Tuning a minibinder against bacterial serine acetyltransferase

The target is a bacterial serine acetyltransferase, with this sequence: MKRFFSALVRRVLYGAGTEAFWRHRDKALSAKTAFFRKYHRYRYTKISYKNGSSIPDSAKIDGHLTMPHGMSGIFVSKGAVIGKNCTVFQQVTIGSNAIEGSKSYGAPVIGDNVYIGAGAKIIGGVTVGDNVRIGANCVVTESVPADSTVVLQKPRVIVRPGGQSNVFRTFGE

The starting minibinder is: DDEDIILLADDIKKTKDEDELVFYLQMLQEYVDDDDDEHAKKYFKKILKYLKKNGKFKNPKVIKIVKKN

Every structure and change in binding here comes from computational prediction, with nothing measured at the bench.

Round one puts isoleucine in place of Leu8 in the binder's first helix and methionine in place of Leu28 in its second. Both leucines lean on target Phe35, and Leu8 also on target Tyr39. The variant is a far poorer predicted binder, with no reliable placement on the target. Both substitutions stay hydrophobic, so shape may matter here.

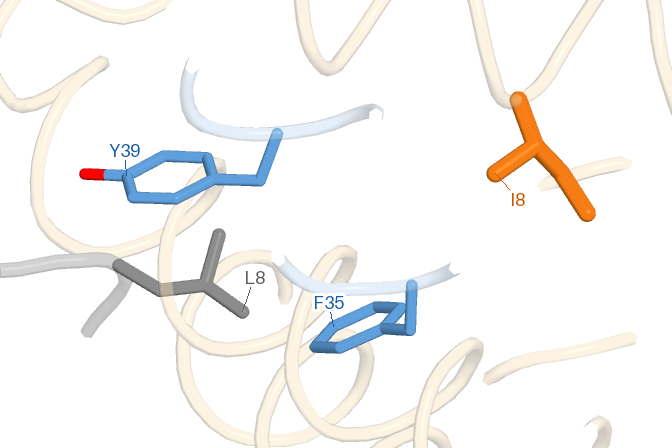
Isoleucine in place of binder Leu8, overlaid on the earlier pose by target Phe35 and Tyr39, with the old side chain gray, the new orange and target residues blue. These views use one predicted model apiece and draw its polar contacts as dashes; the text counts only contacts that most of the models share.

Round two, again from the start, pairs the same methionine with tryptophan in place of first-helix Asp11, which hydrogen-bonds to target Tyr39 and forms a salt bridge with target Arg43. This ranks far worse, and its docking is uncertain. Tryptophan cannot supply the negative charge, though Met28, common to both rounds, could also be responsible.

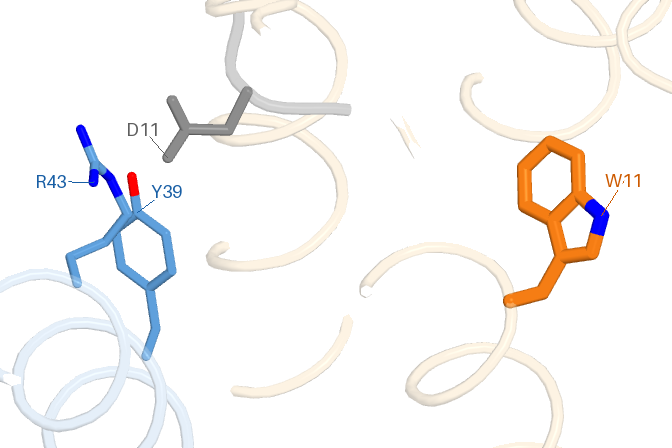
Tryptophan in place of binder Asp11, overlaid on the earlier pose by target Tyr39 and Arg43.

Round three tries leucine in place of Glu20 and glutamate in place of Leu28, both in the binder's second helix. Glu20 hydrogen-bonds to target Tyr42 and pairs with target Lys46, while Leu28 touches target Phe35. The substitutions are expected to reduce affinity sharply. No convincing complex emerges, plausibly because a charge leaves a polar site and another appears beside an aromatic ring.

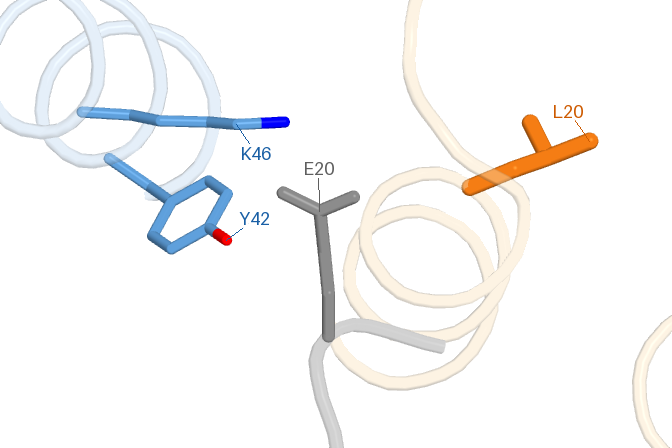
Leucine in place of binder Glu20, overlaid on the earlier pose by target Tyr42 and Lys46.

In round four the binder takes serine in place of first-helix Asp4 and phenylalanine in place of second-helix Tyr24. Asp4 contacts target Lys27, Phe36 and His40, and Tyr24 lies against target Tyr39 and Tyr42. The result ranks far better and becomes the best design so far. Ser4 gives up the Lys27 salt bridge but keeps the Phe36 contact and the His40 hydrogen bond, and Phe24 retains both tyrosines. Binder Glu3 and Ile6 now reach target Phe4, and Ile6 also meets target Arg10. Shedding a charge or a hydroxyl may ease burial among aromatic rings, but neither substitution is tested alone.

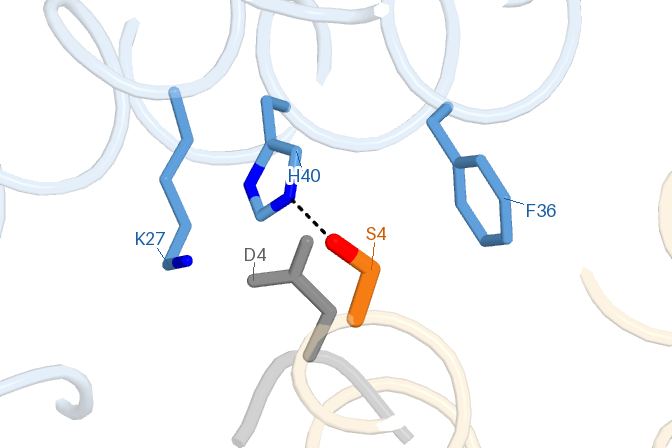
Serine in place of binder Asp4 near target Lys27, Phe36 and His40, with the old binder overlaid on the new pose.

Round five adds glutamine in place of Lys14, a first-helix residue close to target Arg11, and isoleucine in place of Leu48, which sits in the third helix without a lasting target contact. The pair outperforms the best design so far in silico and is carried forward. Neither new residue holds the target steadily, although binder Leu8 gains a backbone hydrogen bond to target Tyr39. Relief of repulsion between positive charges is a reasonable guess, but Ile48 may contribute.

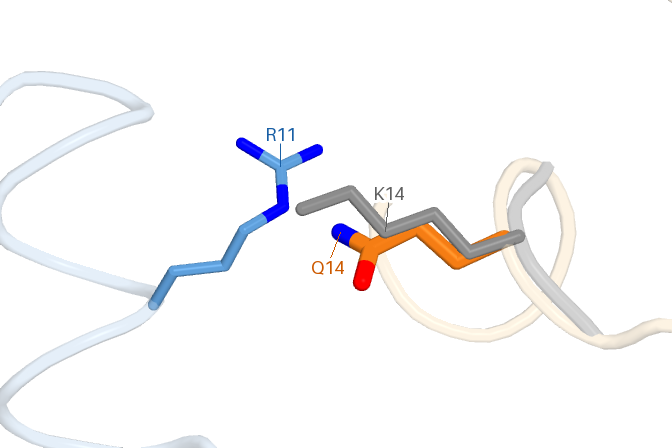
Glutamine in place of binder Lys14, beside target Arg11.

Round six puts valine in place of Ile6 and alanine in place of Asp10 in the binder's first helix. Ile6 touches target Met1, Phe4 and Arg10, and Asp10 forms a salt bridge with that arginine. This is a poorer predicted binder. Both shorter side chains lose touch with the target, which new contacts from binder Asp1 and Glu3 apparently cannot offset.

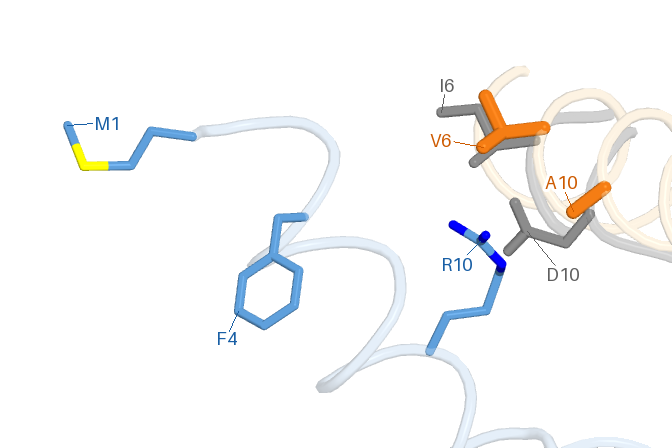
Valine and alanine in place of binder Ile6 and Asp10, near target Met1, Phe4 and Arg10.

Round seven combines isoleucine in place of Asp11 with leucine in place of Glu20, the binder's partners for target Arg43 and Lys46 respectively. The combination is predicted to be severely damaging. The binder cannot be placed with confidence, probably because neither hydrocarbon side chain can make the salt bridges or the hydrogen bonds to the target's tyrosines.

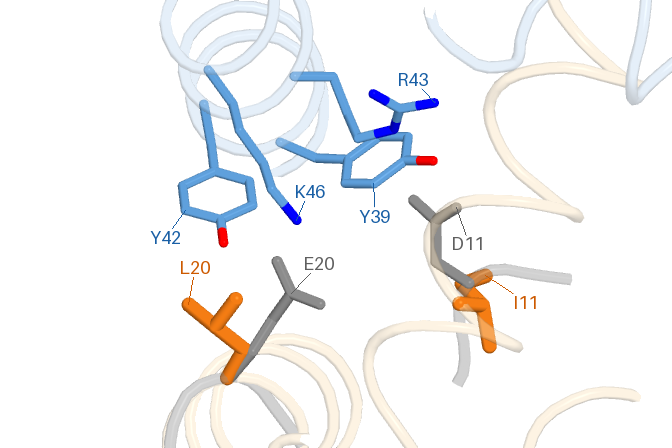
Isoleucine and leucine in place of binder Asp11 and Glu20, overlaid on the earlier pose by target Tyr39, Tyr42, Arg43 and Lys46.

Round eight tests glutamate in place of binder Asp10, which pairs with target Arg10, and valine in place of Glu20, which engages target Tyr42 and Lys46. The design underperforms by a wide margin in silico. Glu10 keeps its salt bridge, whereas Val20 only grazes Tyr42 and loses Lys46. That points toward position 20, though the first helix also loses contacts with target Met1 and Phe4.

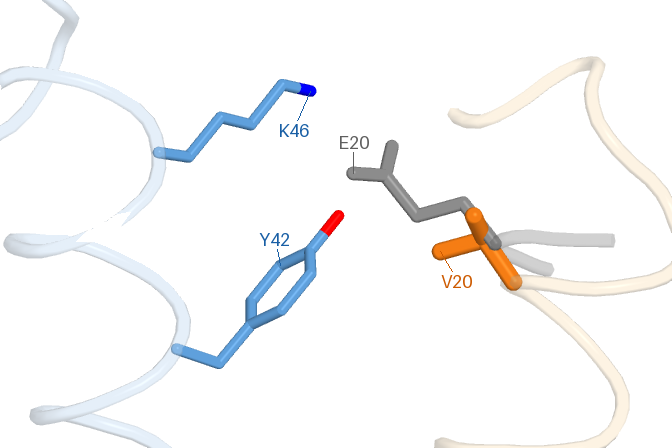
Valine in place of binder Glu20, near target Tyr42 and Lys46.

For round nine, the second helix takes isoleucine in place of Glu20, the partner of target Tyr42 and Lys46, and leucine in place of Tyr31, which rests against target Phe35 and Phe36. It ranks far worse, without a trustworthy binding mode. Losing either the carboxylate or the aromatic ring could account for that.

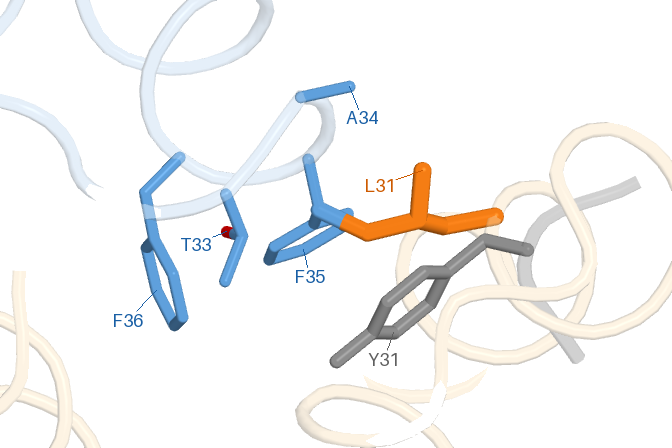
Leucine in place of binder Tyr31, near target Thr33, Ala34, Phe35 and Phe36.

Round ten uses asparagine in place of binder Ser4, which meets target Phe36 and His40, and tyrosine in place of Leu8, which meets target Phe35 and Tyr39. Affinity is expected to fall steeply. The arrangement of the complex is uncertain, and the larger side chains may crowd this face of the first helix.

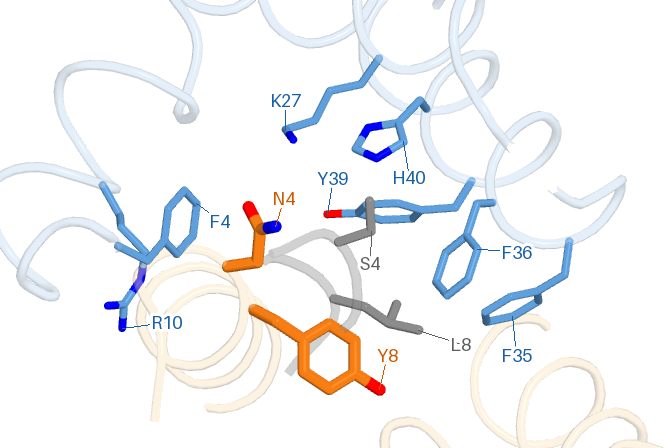
Asparagine and tyrosine in place of binder Ser4 and Leu8, overlaid on the earlier pose with target residues including Phe35, Phe36, Tyr39 and His40.

Round eleven brings lysine in place of Leu8 and valine in place of Phe24. Both original binder residues touch target Tyr39, with Leu8 also against Phe35 and Phe24 against Tyr42. The variant is a much poorer predicted binder and finds no dependable position. Lysine probably brings charge into a hydrophobic patch, and valine may be too short to span the tyrosines.

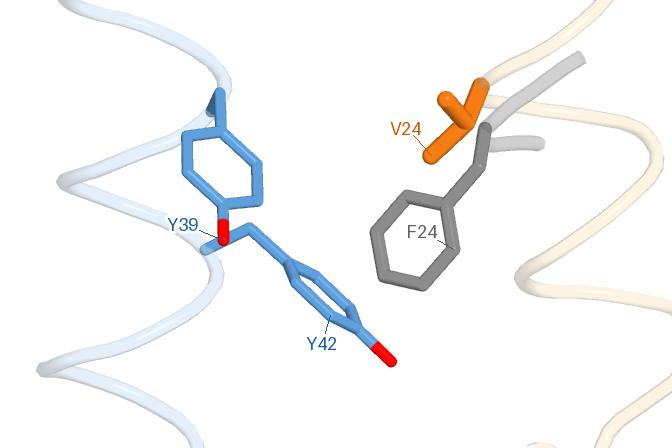
Valine in place of binder Phe24, overlaid on the earlier pose by target Tyr39 and Tyr42.

Round twelve moves to the binder's third helix, with phenylalanine in place of His39, which has no stable target contact, and arginine in place of Tyr43, which touches target Met1. The pair is predicted to be advantageous and joins the best design so far. Binder Phe39 and Asp2 now meet target Phe4, as Glu3 and Leu7 leave it, and binder Asp1 pairs with target Lys27. The new arginine makes no steady contact. The ring-to-ring packing is an appealing explanation, but it is not isolated.

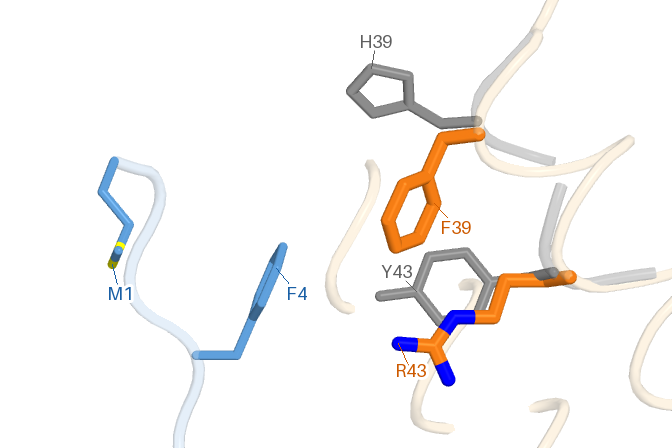
Phenylalanine and arginine in place of binder His39 and Tyr43, near target Met1 and Phe4.

Round thirteen puts tyrosine in place of first-helix Glu3, now against target Phe5, and leucine in place of Asp10, the partner of target Arg10. This ranks far worse. The binder shifts, Tyr3 and Leu10 meet target Leu13 and Val9 respectively, and binder Ile6 leaves target Phe4 and Arg10. The new hydrophobic contacts seem a poor trade for the salt bridge and the earlier fit.

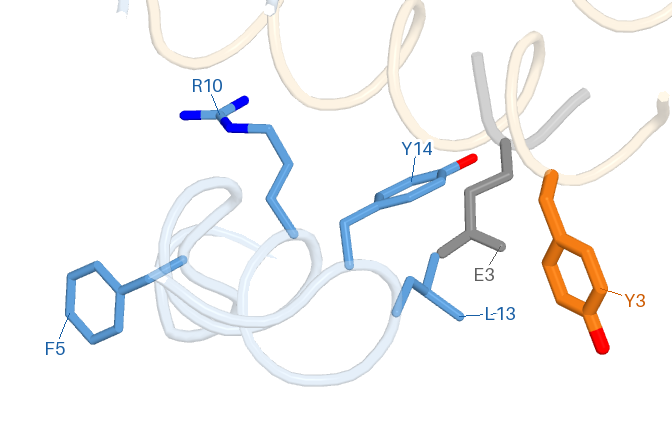
Tyrosine in place of binder Glu3, with target Phe5, Arg10, Leu13 and Tyr14.

Round fourteen tries glutamate in place of binder Asp11, which engages target Tyr39 and Arg43, and methionine in place of second-helix Phe23, which lies against target Lys38 and Tyr42. The variant underperforms in silico. Glu11 keeps Arg43 but loses Tyr39, Met23 keeps only Tyr42, and binder Leu28 slips off target Phe35. Charge and hydrophobicity are conserved, so geometry is the likely issue.

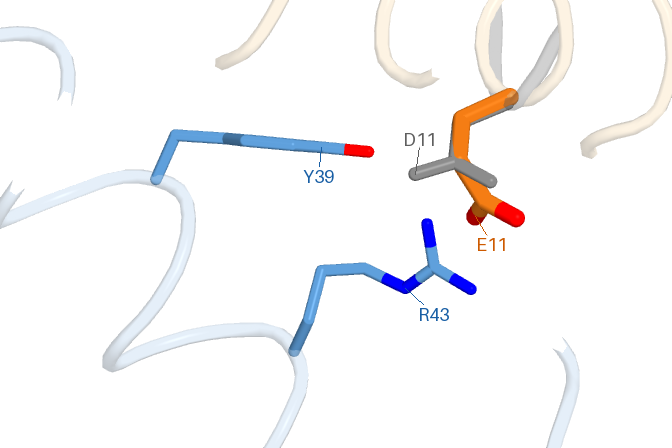
Glutamate in place of binder Asp11, near target Tyr39 and Arg43.

Round fifteen alters the binder's loops, with asparagine in place of Asp1, which pairs with target Lys27, and glycine in place of Asp37, which brushes target Phe36. It ranks worse. Asn1 merely skims Phe36, Gly37 has no lasting contact, and binder Leu28 again leaves target Phe35. The missing salt bridge or a more flexible loop could be the cause.

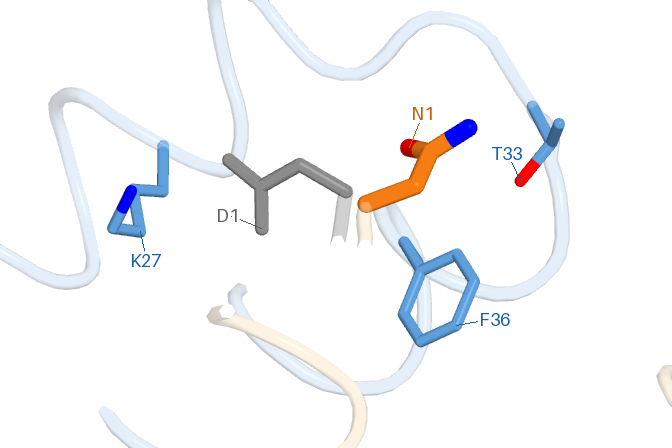
Asparagine in place of binder Asp1, with target Lys27, Thr33 and Phe36.

Round sixteen puts histidine in place of both Phe23 and Tyr31 in the second helix, where the former touches target Lys38 and Tyr42 and the latter target Phe35 and Phe36. This is predicted to be highly damaging, leaving no credible docked structure. A smaller, more polar ring probably covers these surfaces less well.

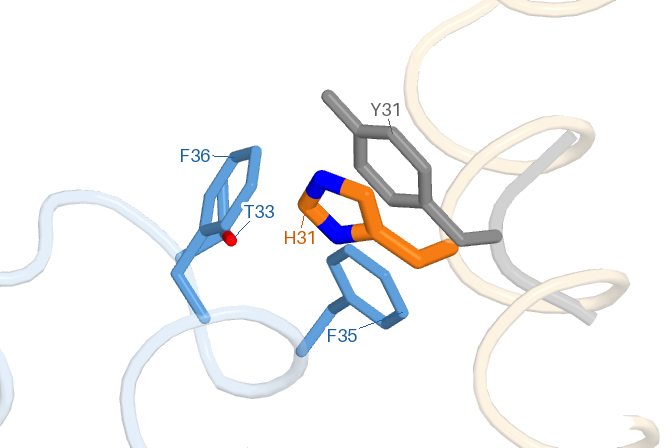
Histidine in place of binder Tyr31, overlaid on the earlier pose by target Thr33, Phe35 and Phe36.

Round seventeen has glutamate in place of Asp2 and glutamine in place of Asp10 in the first helix. Asp2 pairs with target Lys2 and touches target Phe4, while Asp10 pairs with target Arg10. The changes are expected to reduce affinity. Glu2 disengages, Gln10 hardly reaches Arg10, and binder Ile6 and Phe39 lose target Phe4, suggesting that the salt bridges help steady the neighboring packing.

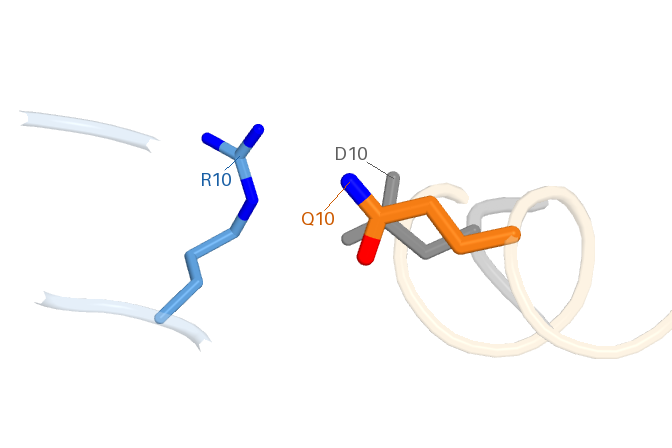
Glutamine in place of binder Asp10, beside target Arg10.

Round eighteen places phenylalanine in place of binder Asp1, the partner of target Lys27, and tryptophan in place of Gln14, which lightly touches target Arg11. The design ranks far worse, and its position on the target is unresolved. The lost charge or the added bulk may be responsible.

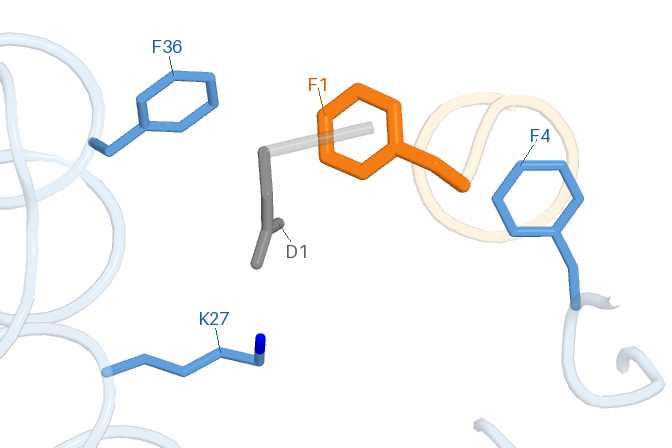
Phenylalanine in place of binder Asp1, overlaid on the earlier pose by target Phe4, Lys27 and Phe36.

The overall best design comes from round twelve and carries Ser4, Gln14, Phe24, Phe39, Arg43 and Ile48. It is a far better predicted binder than the start, with a confidently modelled interface, and its sequence is: DDESIILLADDIKQTKDEDELVFFLQMLQEYVDDDDDEFAKKRFKKIIKYLKKNGKFKNPKVIKIVKKN

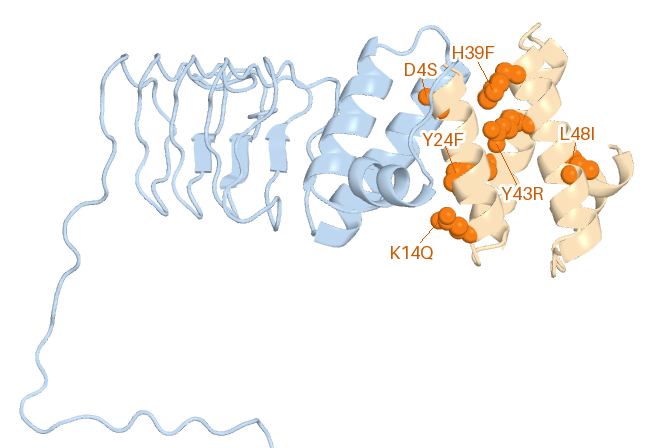
The final complex, with the target pale blue, the binder pale orange and side chains that differ from the start as orange spheres.

Substitutions always came in pairs, so preferences at single positions are inferences. The predictions favor close hydrophobic packing over the target's Phe35, Phe36, Tyr39 and Tyr42, supplied by binder Ile5, Leu7, Leu8, Met27 and Leu28 and by aromatic rings at 23, 24 and 31. They also favor a small serine at binder position 4, beside target His40, and Ile6 and Phe39 against target Phe4.

Around that core, the predictions favor acidic binder residues facing the target's positive charges: Asp11 for Arg43 and Glu20 for Lys46, each also hydrogen-bonding to a target tyrosine, along with Asp10 for Arg10, Asp1 for Lys27 and Asp2 for Lys2. Neutral glutamine appears preferable to lysine at binder position 14, near target Arg11. The predictions argue against making those acids hydrophobic, putting charge into the core or shrinking its rings, and suggest caution even with conservative changes of length or branching.